A tryptophan sits in a loop near the very start of our target's chain, offering a broad aromatic face at a site built mostly from helices. The target is an aldehyde ferredoxin oxidoreductase C-terminal domain-containing protein, or possibly one domain of it, and our binder is an antibody Fv. Every structure and every verdict on binding here comes from computation, and none from experiment.

Here is the target: MNGWANYETWNAALWIGNDEFLYNTAKACVTYREAGIETPWDKFVRCMTDGMIGRHLEKTGDGVAWDDPAIDADEMNEMLWEL

And here is the starting design: VH: EVQLVESGGGLVQPGGSLRLSCAASGFTLDYKEISWVRQAPGKGLEWVASIRVRSGRTDYADSVKGRFTISADTSKNTAYLQMNSLRAEDTAVYYCARVQRLRQMVELWGQGTLVTVSS VL: DIQMTQSPSSLSASVGDRVTITCRASQDILSLVAWYQQKPGKAPKLLIYSANNLQSGVPSRFSGSGSGTDFTLTISSLQPEDFATYYCQQQYDWRLTFGQGTKVEIK

Modelled complex:
Amino acid sequence: MNGWANYETWNAALWIGNDEFLYNTAKACVTYREAGIETPWDKFVRCMTDGMIGRHLEKTGDGVAWDDPAIDADEMNEMLWEL
Amino acid sequence: EVQLVESGGGLVQPGGSLRLSCAASGFTLDYKEISWVRQAPGKGLEWVASIRVRSGRTDYADSVKGRFTISADTSKNTAYLQMNSLRAEDTAVYYCARVQRLRQMVELWGQGTLVTVSS
Amino acid sequence: DIQMTQSPSSLSASVGDRVTITCRASQDILSLVAWYQQKPGKAPKLLIYSANNLQSGVPSRFSGSGSGTDFTLTISSLQPEDFATYYCQQQYDWRLTFGQGTKVEIK
């Protein structure tokens, strides 16, 4: 799907790339994750679903939940390591 | 001084083969997306091939599929374009490009290497 | 594949002119278009991404707009260094599809 594994993975990447808050949150998750315990994507999903950021941020603007099991975490991590 | 440097261009006869190199400096290729984009003399930009270095996933333009192979060697920090069964219409300046995967745009271009396919 | 069609293919303009270049996508690509500038003998240079975001270091006389299928690059007051060829590129799919280019020449 447009160079990603599926719609959900593409949509997550789309919103992270085109929303300044999400982009900066993703970059922070690369830097501040607990190495050896969580991946950058694990950290991002935990941050977005933990309620600390607000419930309207639990999904992309197109309604894809950040913890949707269809999102390909390996692809998301491959992209996040690039940031 | 982050840069990409292409090499390996030259004159080759139709049906011949050539391998282009794209050496990265100032950054590592490990998680990068690298593309080759070509430009025929006096013409526009044409995407040729892409590789996502970590996963090894590749894709090719229909015009080169089956003839060209993109690859990367992270130990040499270099990407390659193997071009086989070359045709006159493959004559172009070939640019190596680092693509920001998240936004699917070129963030760094090399200076290009000229490939001329002529009898 | 997504096709990008630019117009005009070339134009002549004077220093100080307002220049507008358009690009049309063969399908809805949201606001996912980048613009590049290329001078003779040089590699392209990114100017704008996601339709209207100015790349760092690019002069503010460059601006972009559009969404869906129709996109515009504007140079508000053309400078001598702006005589170049401009390309749009769709950011919707990783197969990087470019428009055919618009050459901006000195009148």

Antibody residues carry H: for the heavy chain or L: for the light, and target residues have no prefix. Numbering runs sequentially along each chain.

At the outset, heavy-chain loops CDR-H2 and CDR-H3 face an acidic stretch made of Glu75, Glu78 and Glu82. CDR-H3 also reaches our tryptophan, Trp4, and a largely nonpolar patch around Gly17. The light chain covers Asn2, Gly3, Trp10, Leu14 and Asn18. Each mutant is built on the best design so far, which I call the working design, and is judged against it.

We begin with H:Arg101→Met. This CDR-H3 arginine lies against Trp4, forms salt bridges with Glu75 and Glu78, and hydrogen-bonds through its backbone to Glu82. Predicted binding moves downward. Methionine keeps the backbone bond and rests against Glu78 and Met79, but nothing replaces the salt bridges, which probably accounts for the loss in this setting.

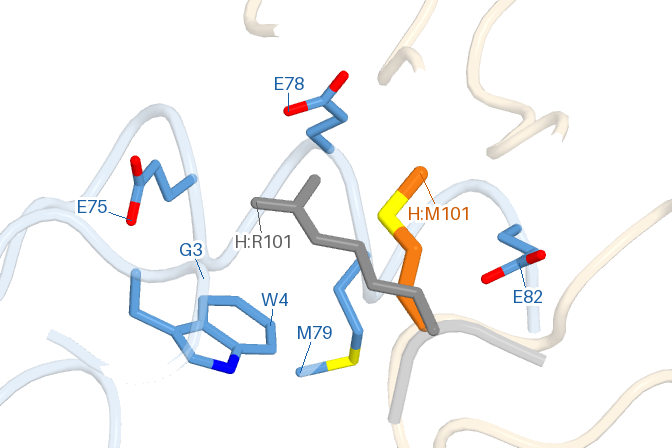
H:Arg101→Met, with the old side chain gray, the new one orange, and target residues including Trp4, Glu75 and Glu78 blue. Throughout, dashed lines are the polar contacts of just the one model drawn; the description keeps to bonds found in a majority of the models.

Next we pair H:Arg54→Tyr, at a CDR-H2 residue touching Glu78, with L:Tyr92→Arg, at a CDR-L3 residue touching Asn2 and Trp10. The predicted effect is much weaker binding. No reliable arrangement of the complex emerges, so we have no new contacts to read and cannot separate the two substitutions.

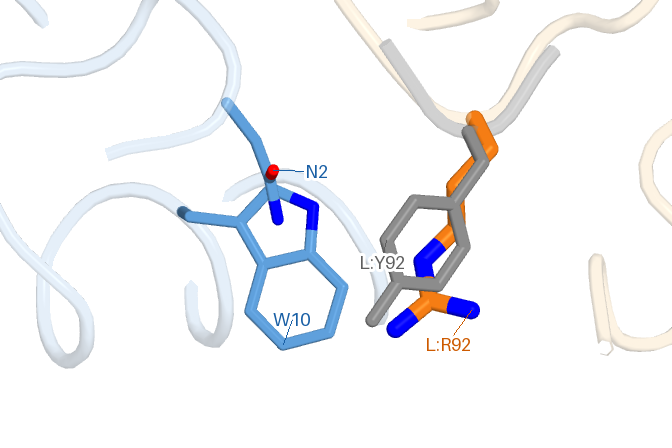
L:Tyr92→Arg beside the target's Asn2 and Trp10.

Now take H:Arg52→Ser with H:Arg103→His. The first arginine hydrogen-bonds to the backbone of Gly3, while the second bonds to that of Gly17 and leans on Tyr23. With these substitutions, the complex is expected to form far less readily. Its geometry is uncertain, though giving up both backbone anchors at once is a plausible cause.

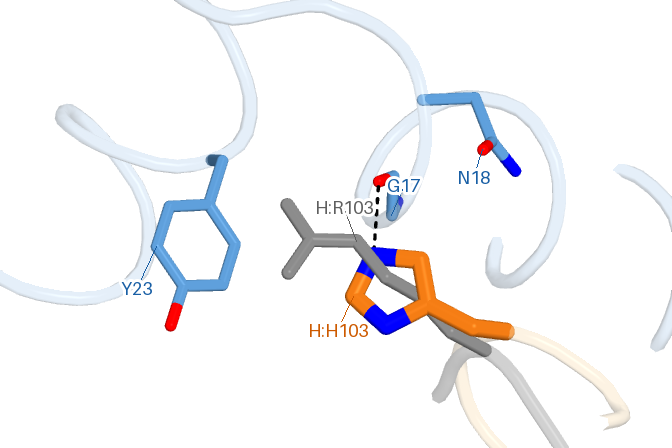
H:Arg103→His near the target's Gly17, Asn18 and Tyr23.

What about H:Leu102→Phe with L:Asp93→Tyr? The leucine nestles among Ala13, Ile16, Gly17, Tyr23 and Met79, and the aspartate touches Asn2. As modelled, this mutant binds less favorably than the working design. The phenylalanine reaches Leu80 and Leu83 but leaves Tyr23, and the new tyrosine still meets Asn2. Next door, H:Arg101 gains Met79 but loses Trp4 and its bridge to Glu75. Perhaps the larger ring shifts CDR-H3, although either substitution could be responsible.

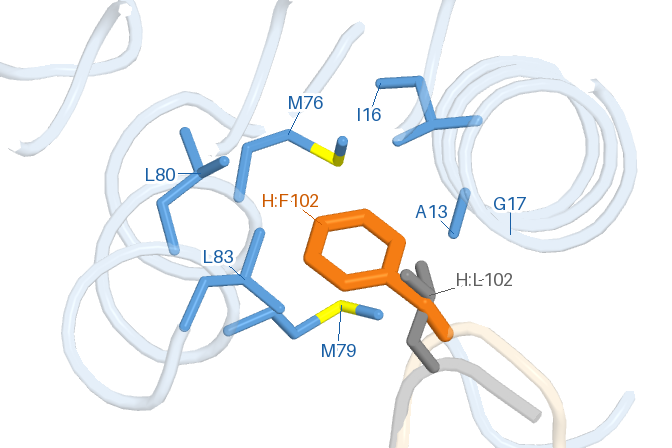
H:Leu102→Phe among target residues including Ala13, Ile16, Gly17, Met79 and Leu83.

Then comes H:Arg103→Tyr alone, at the residue that meets Gly17 and Tyr23. It is predicted to be neutral for binding, and we do not carry it forward. Tyrosine preserves the hydrogen bond to the Gly17 backbone and trades contact with Tyr23 for contact with Gly17, while H:Gln104 gains a bond to the Asn2 backbone. This suggests that a positive charge is dispensable here.

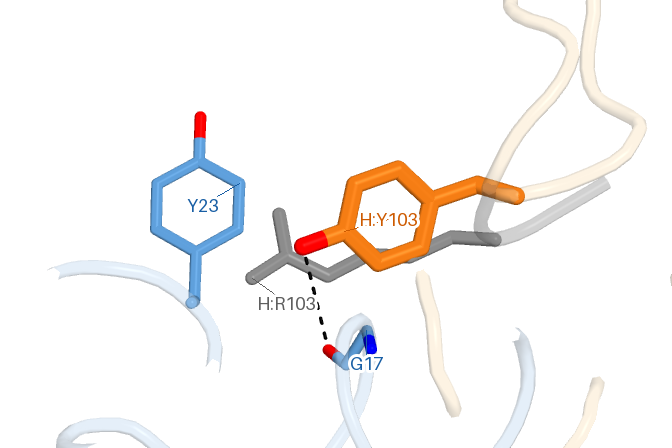
H:Arg103→Tyr with the target's Gly17 and Tyr23.

We try H:Arg103→Tyr again, now with H:Arg54→Ile, at the arginine resting on Glu78. Predicted affinity is essentially unaltered, so the working design stands. Isoleucine also rests on Glu78 and tyrosine again bonds to Gly17, though H:Leu102 loses Ile16. Apparently a neutral side chain can supply the contact at H:54.

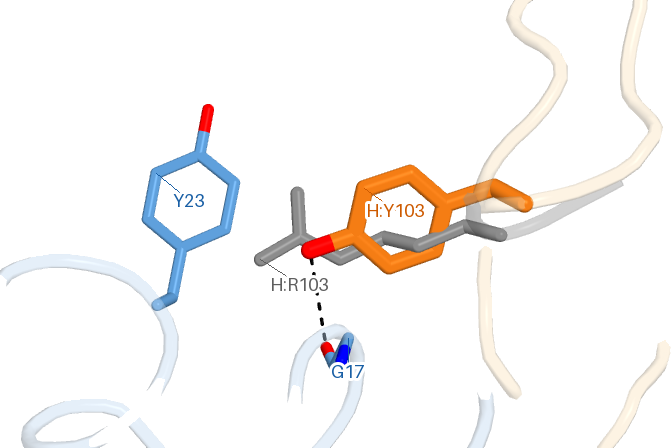
H:Arg103→Tyr in the paired mutant, beside the target's Gly17 and Tyr23.

Consider H:Ser55→Tyr with H:Arg101→Asn. The serine's backbone bonds to Glu78, and the arginine spans Trp4 and the acidic stretch. The predicted direction for binding is downward. Tyrosine touches Glu75 and hydrogen-bonds to Glu78, but asparagine only grazes Trp4. H:Arg54 gains a salt bridge to Glu78, while H:Tyr31 loses Trp81. Asparagine may be too short to fill the arginine's place, though the pair doesn't isolate that.

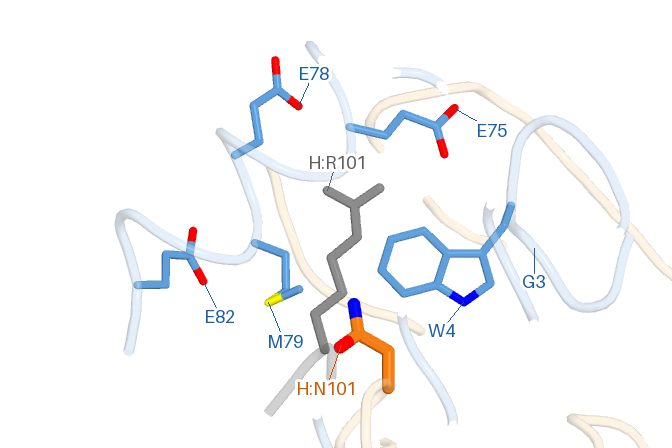
H:Arg101→Asn with target residues including Trp4, Glu75, Glu78 and Glu82.

Within CDR-H3, we combine H:Val99→His and H:Arg103→Trp. The valine just brushes Glu82, and the arginine holds Gly17 and Tyr23. Binding is expected to get much weaker. The antibody cannot be placed with confidence, so crowding by two bulkier side chains is only a guess.

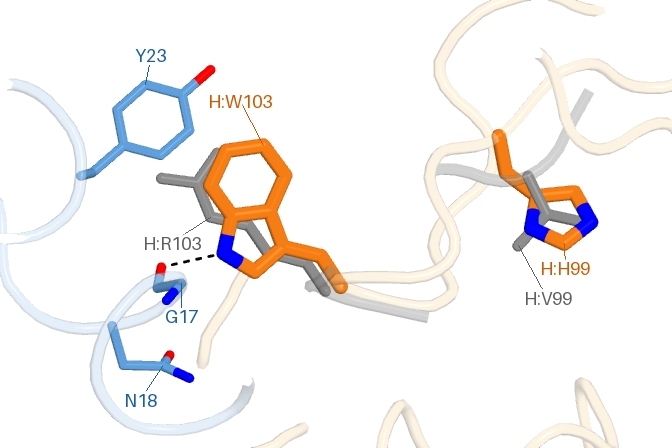
H:Arg103→Trp and H:Val99→His, with the target's Gly17, Asn18 and Tyr23.

Over in CDR-H1, we make H:Lys32→Ser, at a lysine that just brushes Glu82. The complex is predicted to form more readily, and this mutant becomes the working design. Serine has the same marginal contact with Glu82, so the contacts don't explain the gain.

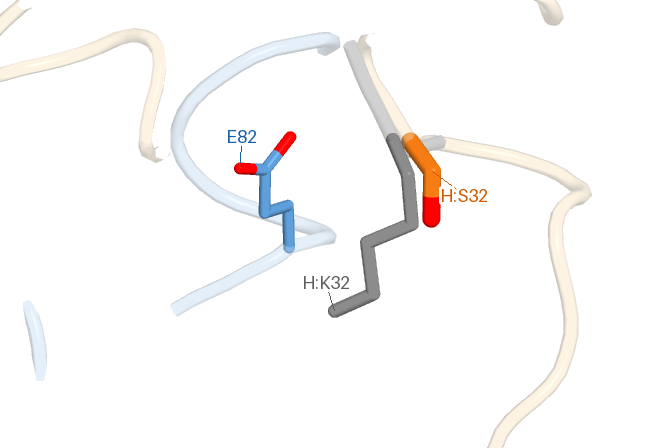
H:Lys32→Ser near the target's Glu82.

On that background we test H:Arg54→Tyr with L:Leu32→Ser. The arginine lies against Glu78, and the CDR-L1 leucine against Leu14. In the modelled complex, this mutant binds less favorably than the working design. Tyrosine keeps the Glu78 contact, but serine scarcely reaches Leu14 or Asn18, and among other shifts H:Arg101 loses its bridge to Glu75. Removing nonpolar cover from Leu14 is a reasonable suspect, though it is not tested alone.

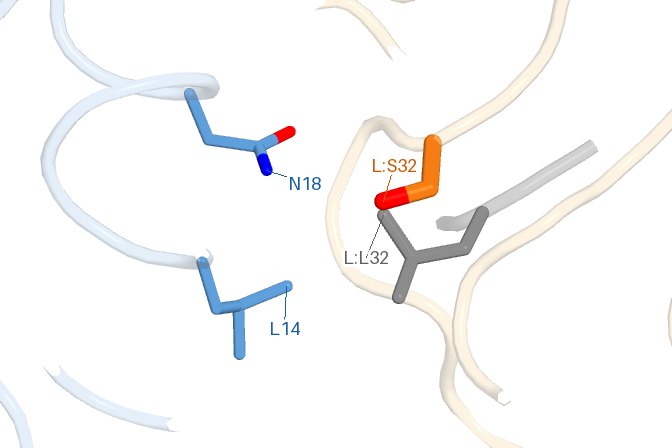
L:Leu32→Ser beside the target's Leu14 and Asn18.

With H:Leu102→Glu, we return to the leucine among Ala13, Ile16, Gly17, Tyr23 and Met79. The substitution is expected to be detrimental to binding. Glutamate touches Gly17, Met79 and Leu83 but lets go of the others, and L:Leu30 loses Leu14. A carboxylate is costly to pull out of water, and this nonpolar patch probably offers little in return.

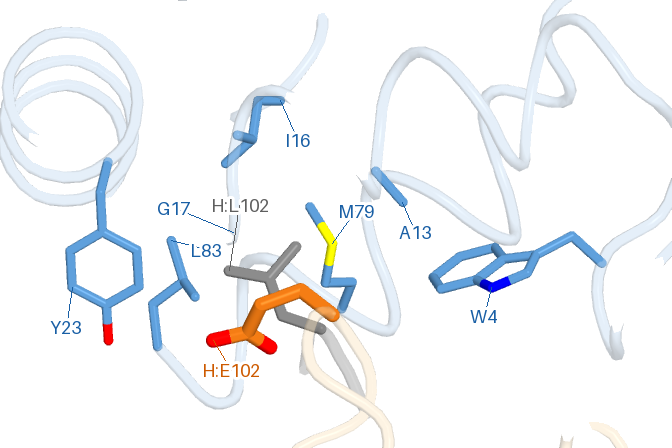
H:Leu102→Glu among target residues including Ala13, Ile16, Gly17, Tyr23 and Met79.

In CDR-H2, we pair H:Arg52→Thr with H:Arg57→Asn. The first arginine touches Gly3 and bonds to its backbone, and the second forms a salt bridge with Glu75. Predicted affinity is severely compromised. Threonine meets Gly3 without the hydrogen bond, and asparagine only skims Gly3 and Trp4. H:Arg54 picks up a bridge to Glu78, but H:Tyr31 loses Trp81 and L:Leu30 loses Leu14. Short, neutral side chains seem to lack the reach and charge these arginines supply.

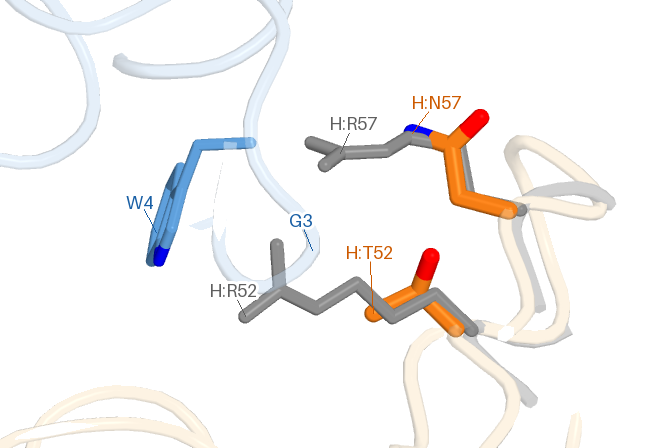
H:Arg52→Thr and H:Arg57→Asn near the target's Gly3 and Trp4, with the old binder laid onto the new pose.

Next is H:Arg54→Glu with H:Arg103→Asn, changing one arginine at Glu78 and another at Gly17 and Tyr23. Computed binding moves sharply downward, and there is no trustworthy structure to inspect. A negative charge beside Glu78 could be repelled, and asparagine may fall short of Gly17, but both are inferences.

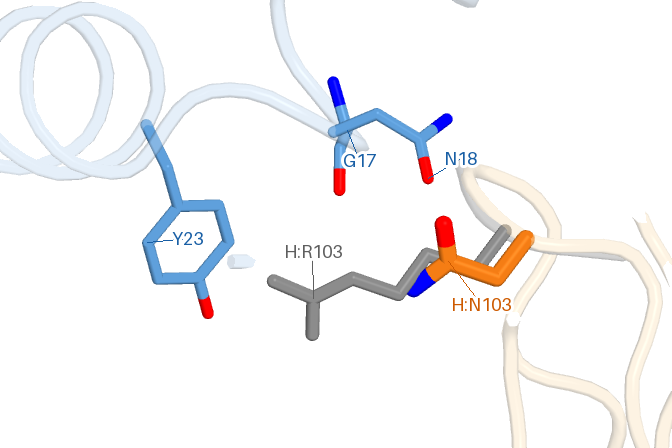
H:Arg103→Asn with the target's Gly17, Asn18 and Tyr23.

H:Glu33→Ala removes a CDR-H1 acid that makes only glancing contact with Glu82. The expected effect is weaker binding. Alanine is just as peripheral, and H:Arg101 even adds contact with Glu75, so the contacts leave this result unexplained.

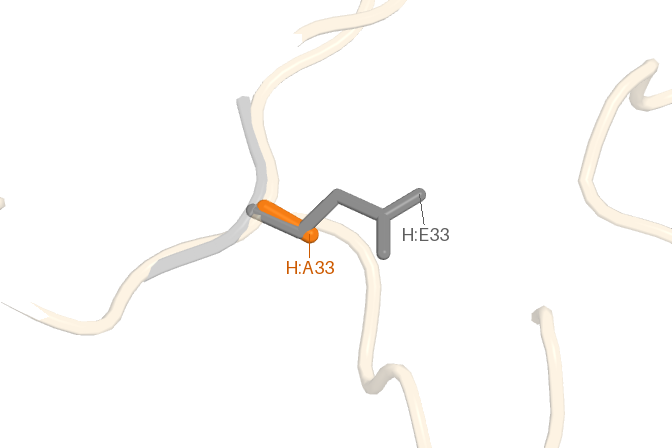
H:Glu33→Ala, with no target residue close enough to be drawn.

Now we combine H:Arg54→Tyr and H:Arg101→Met. In the working design, the first arginine touches Glu78, while the second lies against Trp4 and Met79 and bridges to Glu75 and Glu78. The complex is expected to form more readily, and both substitutions join H:Ser32 in the working design.

Tyrosine stays on Glu78, and methionine fits against Trp4, Glu75, Glu78 and Met79. Meanwhile H:Arg52 gains a salt bridge to Glu75 and contact with Glu78, and H:Arg57 gains a bond to the Gly3 backbone. Remember that methionine alone fares worse in the starting design. Here, plausibly, it supplies packing while another arginine takes over some charge pairing. Since both H:Ser32 and H:Tyr54 are now present, we cannot say which makes the difference.

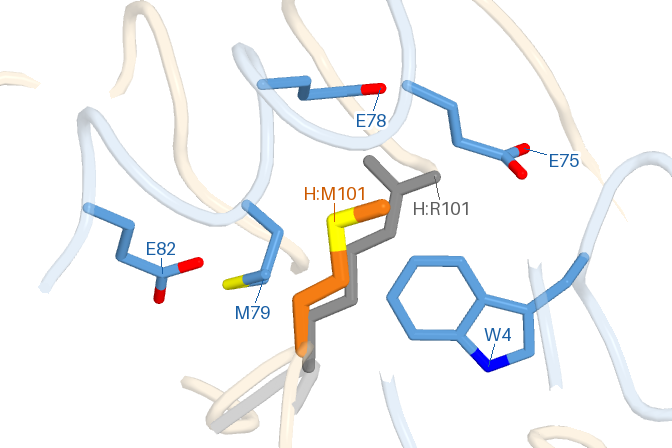
H:Arg101→Met among the target's Trp4, Glu75, Glu78, Met79 and Glu82.

On the light chain, L:Leu30→Tyr replaces a leucine that rests on Leu14. This mutant is modelled to bind less favorably than the working design. Tyrosine keeps Leu14 and adds a hydrogen bond to Asp62, and some heavy-chain contacts appear. However, H:Arg52 and H:Met101 both lose Glu75, and L:Tyr92 loses Asn2. The local gain may come at the price of a poorer fit elsewhere.

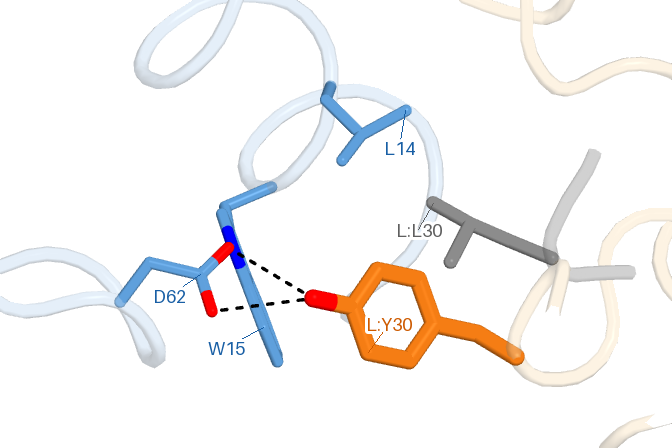
L:Leu30→Tyr with the target's Leu14, Trp15 and Asp62.

Take L:Ser50→Gly with L:Tyr92→Phe. The CDR-L2 serine hydrogen-bonds to Asn18, and the tyrosine lies against Asn2 and Trp10. The pair is predicted to harm binding. Phenylalanine preserves the ring's contacts, but glycine makes no lasting contact, and H:Arg52 slips off Glu78. The missing bond to Asn18 is the more visible explanation, though the tyrosine's hydroxyl could matter too.

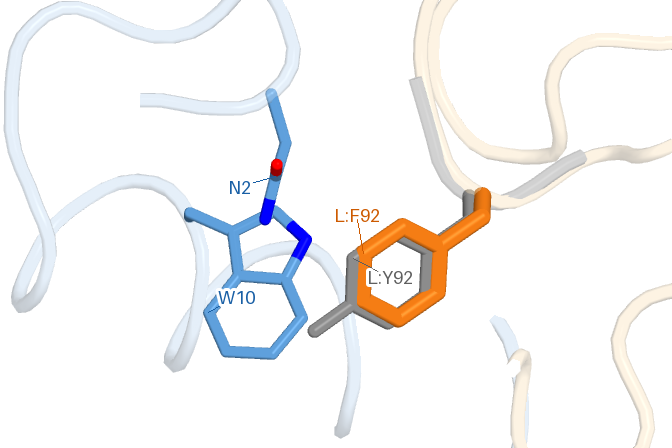
L:Tyr92→Phe beside the target's Asn2 and Trp10.

H:Arg52→Tyr changes the arginine that now bonds to the Gly3 backbone, bridges to Glu75 and touches Glu78. Predicted affinity is badly compromised, and the complex has no dependable geometry. Presumably a rigid, neutral ring cannot reproduce arginine's combination of charge and flexible hydrogen bonding.

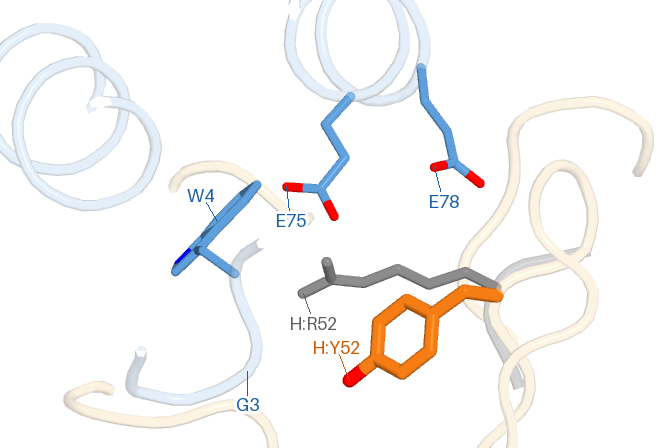
H:Arg52→Tyr with the target's Gly3, Trp4, Glu75 and Glu78.

The best design overall therefore carries H:Lys32→Ser, H:Arg54→Tyr and H:Arg101→Met. It is predicted to bind better than the starting design, with moderate confidence in the modelled interface.

Here is its sequence: VH: EVQLVESGGGLVQPGGSLRLSCAASGFTLDYSEISWVRQAPGKGLEWVASIRVYSGRTDYADSVKGRFTISADTSKNTAYLQMNSLRAEDTAVYYCARVQMLRQMVELWGQGTLVTVSS VL: DIQMTQSPSSLSASVGDRVTITCRASQDILSLVAWYQQKPGKAPKLLIYSANNLQSGVPSRFSGSGSGTDFTLTISSLQPEDFATYYCQQQYDWRLTFGQGTKVEIK

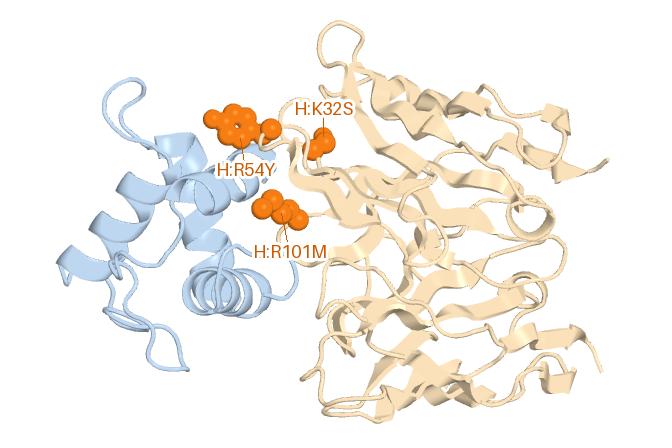
The whole final complex, with the target pale blue, the binder pale orange, and side chains that differ from the start as orange spheres.

So what does this target want from a binder? Around Gly3 and Glu75, the predictions favor arginines at H:52 and H:57, with the clearest evidence for H:52. They favor a long side chain at H:101 to span Trp4 and the acidic stretch, with methionine preferred in the company of H:Ser32 and H:Tyr54. The nonpolar patch is best served by leucine at H:102, and either arginine or tyrosine at H:103 can bond to the Gly17 backbone. On the light chain, they favor keeping leucines at L:30 and L:32 over Leu14, serine at L:50 for Asn18, and an aromatic ring at L:92 against Trp10, although only L:30 is tested alone.

The predictions argue against replacing H:Arg52, putting an acid at H:102, enlarging L:Leu30 to tyrosine or trimming H:Glu33 to alanine. From paired substitutions, and so less firmly, they also discourage an acid at H:54, a short side chain at H:101 and a bulky ring at H:102. Across the site, they favor a few well-placed positive charges surrounded by close, uncharged packing.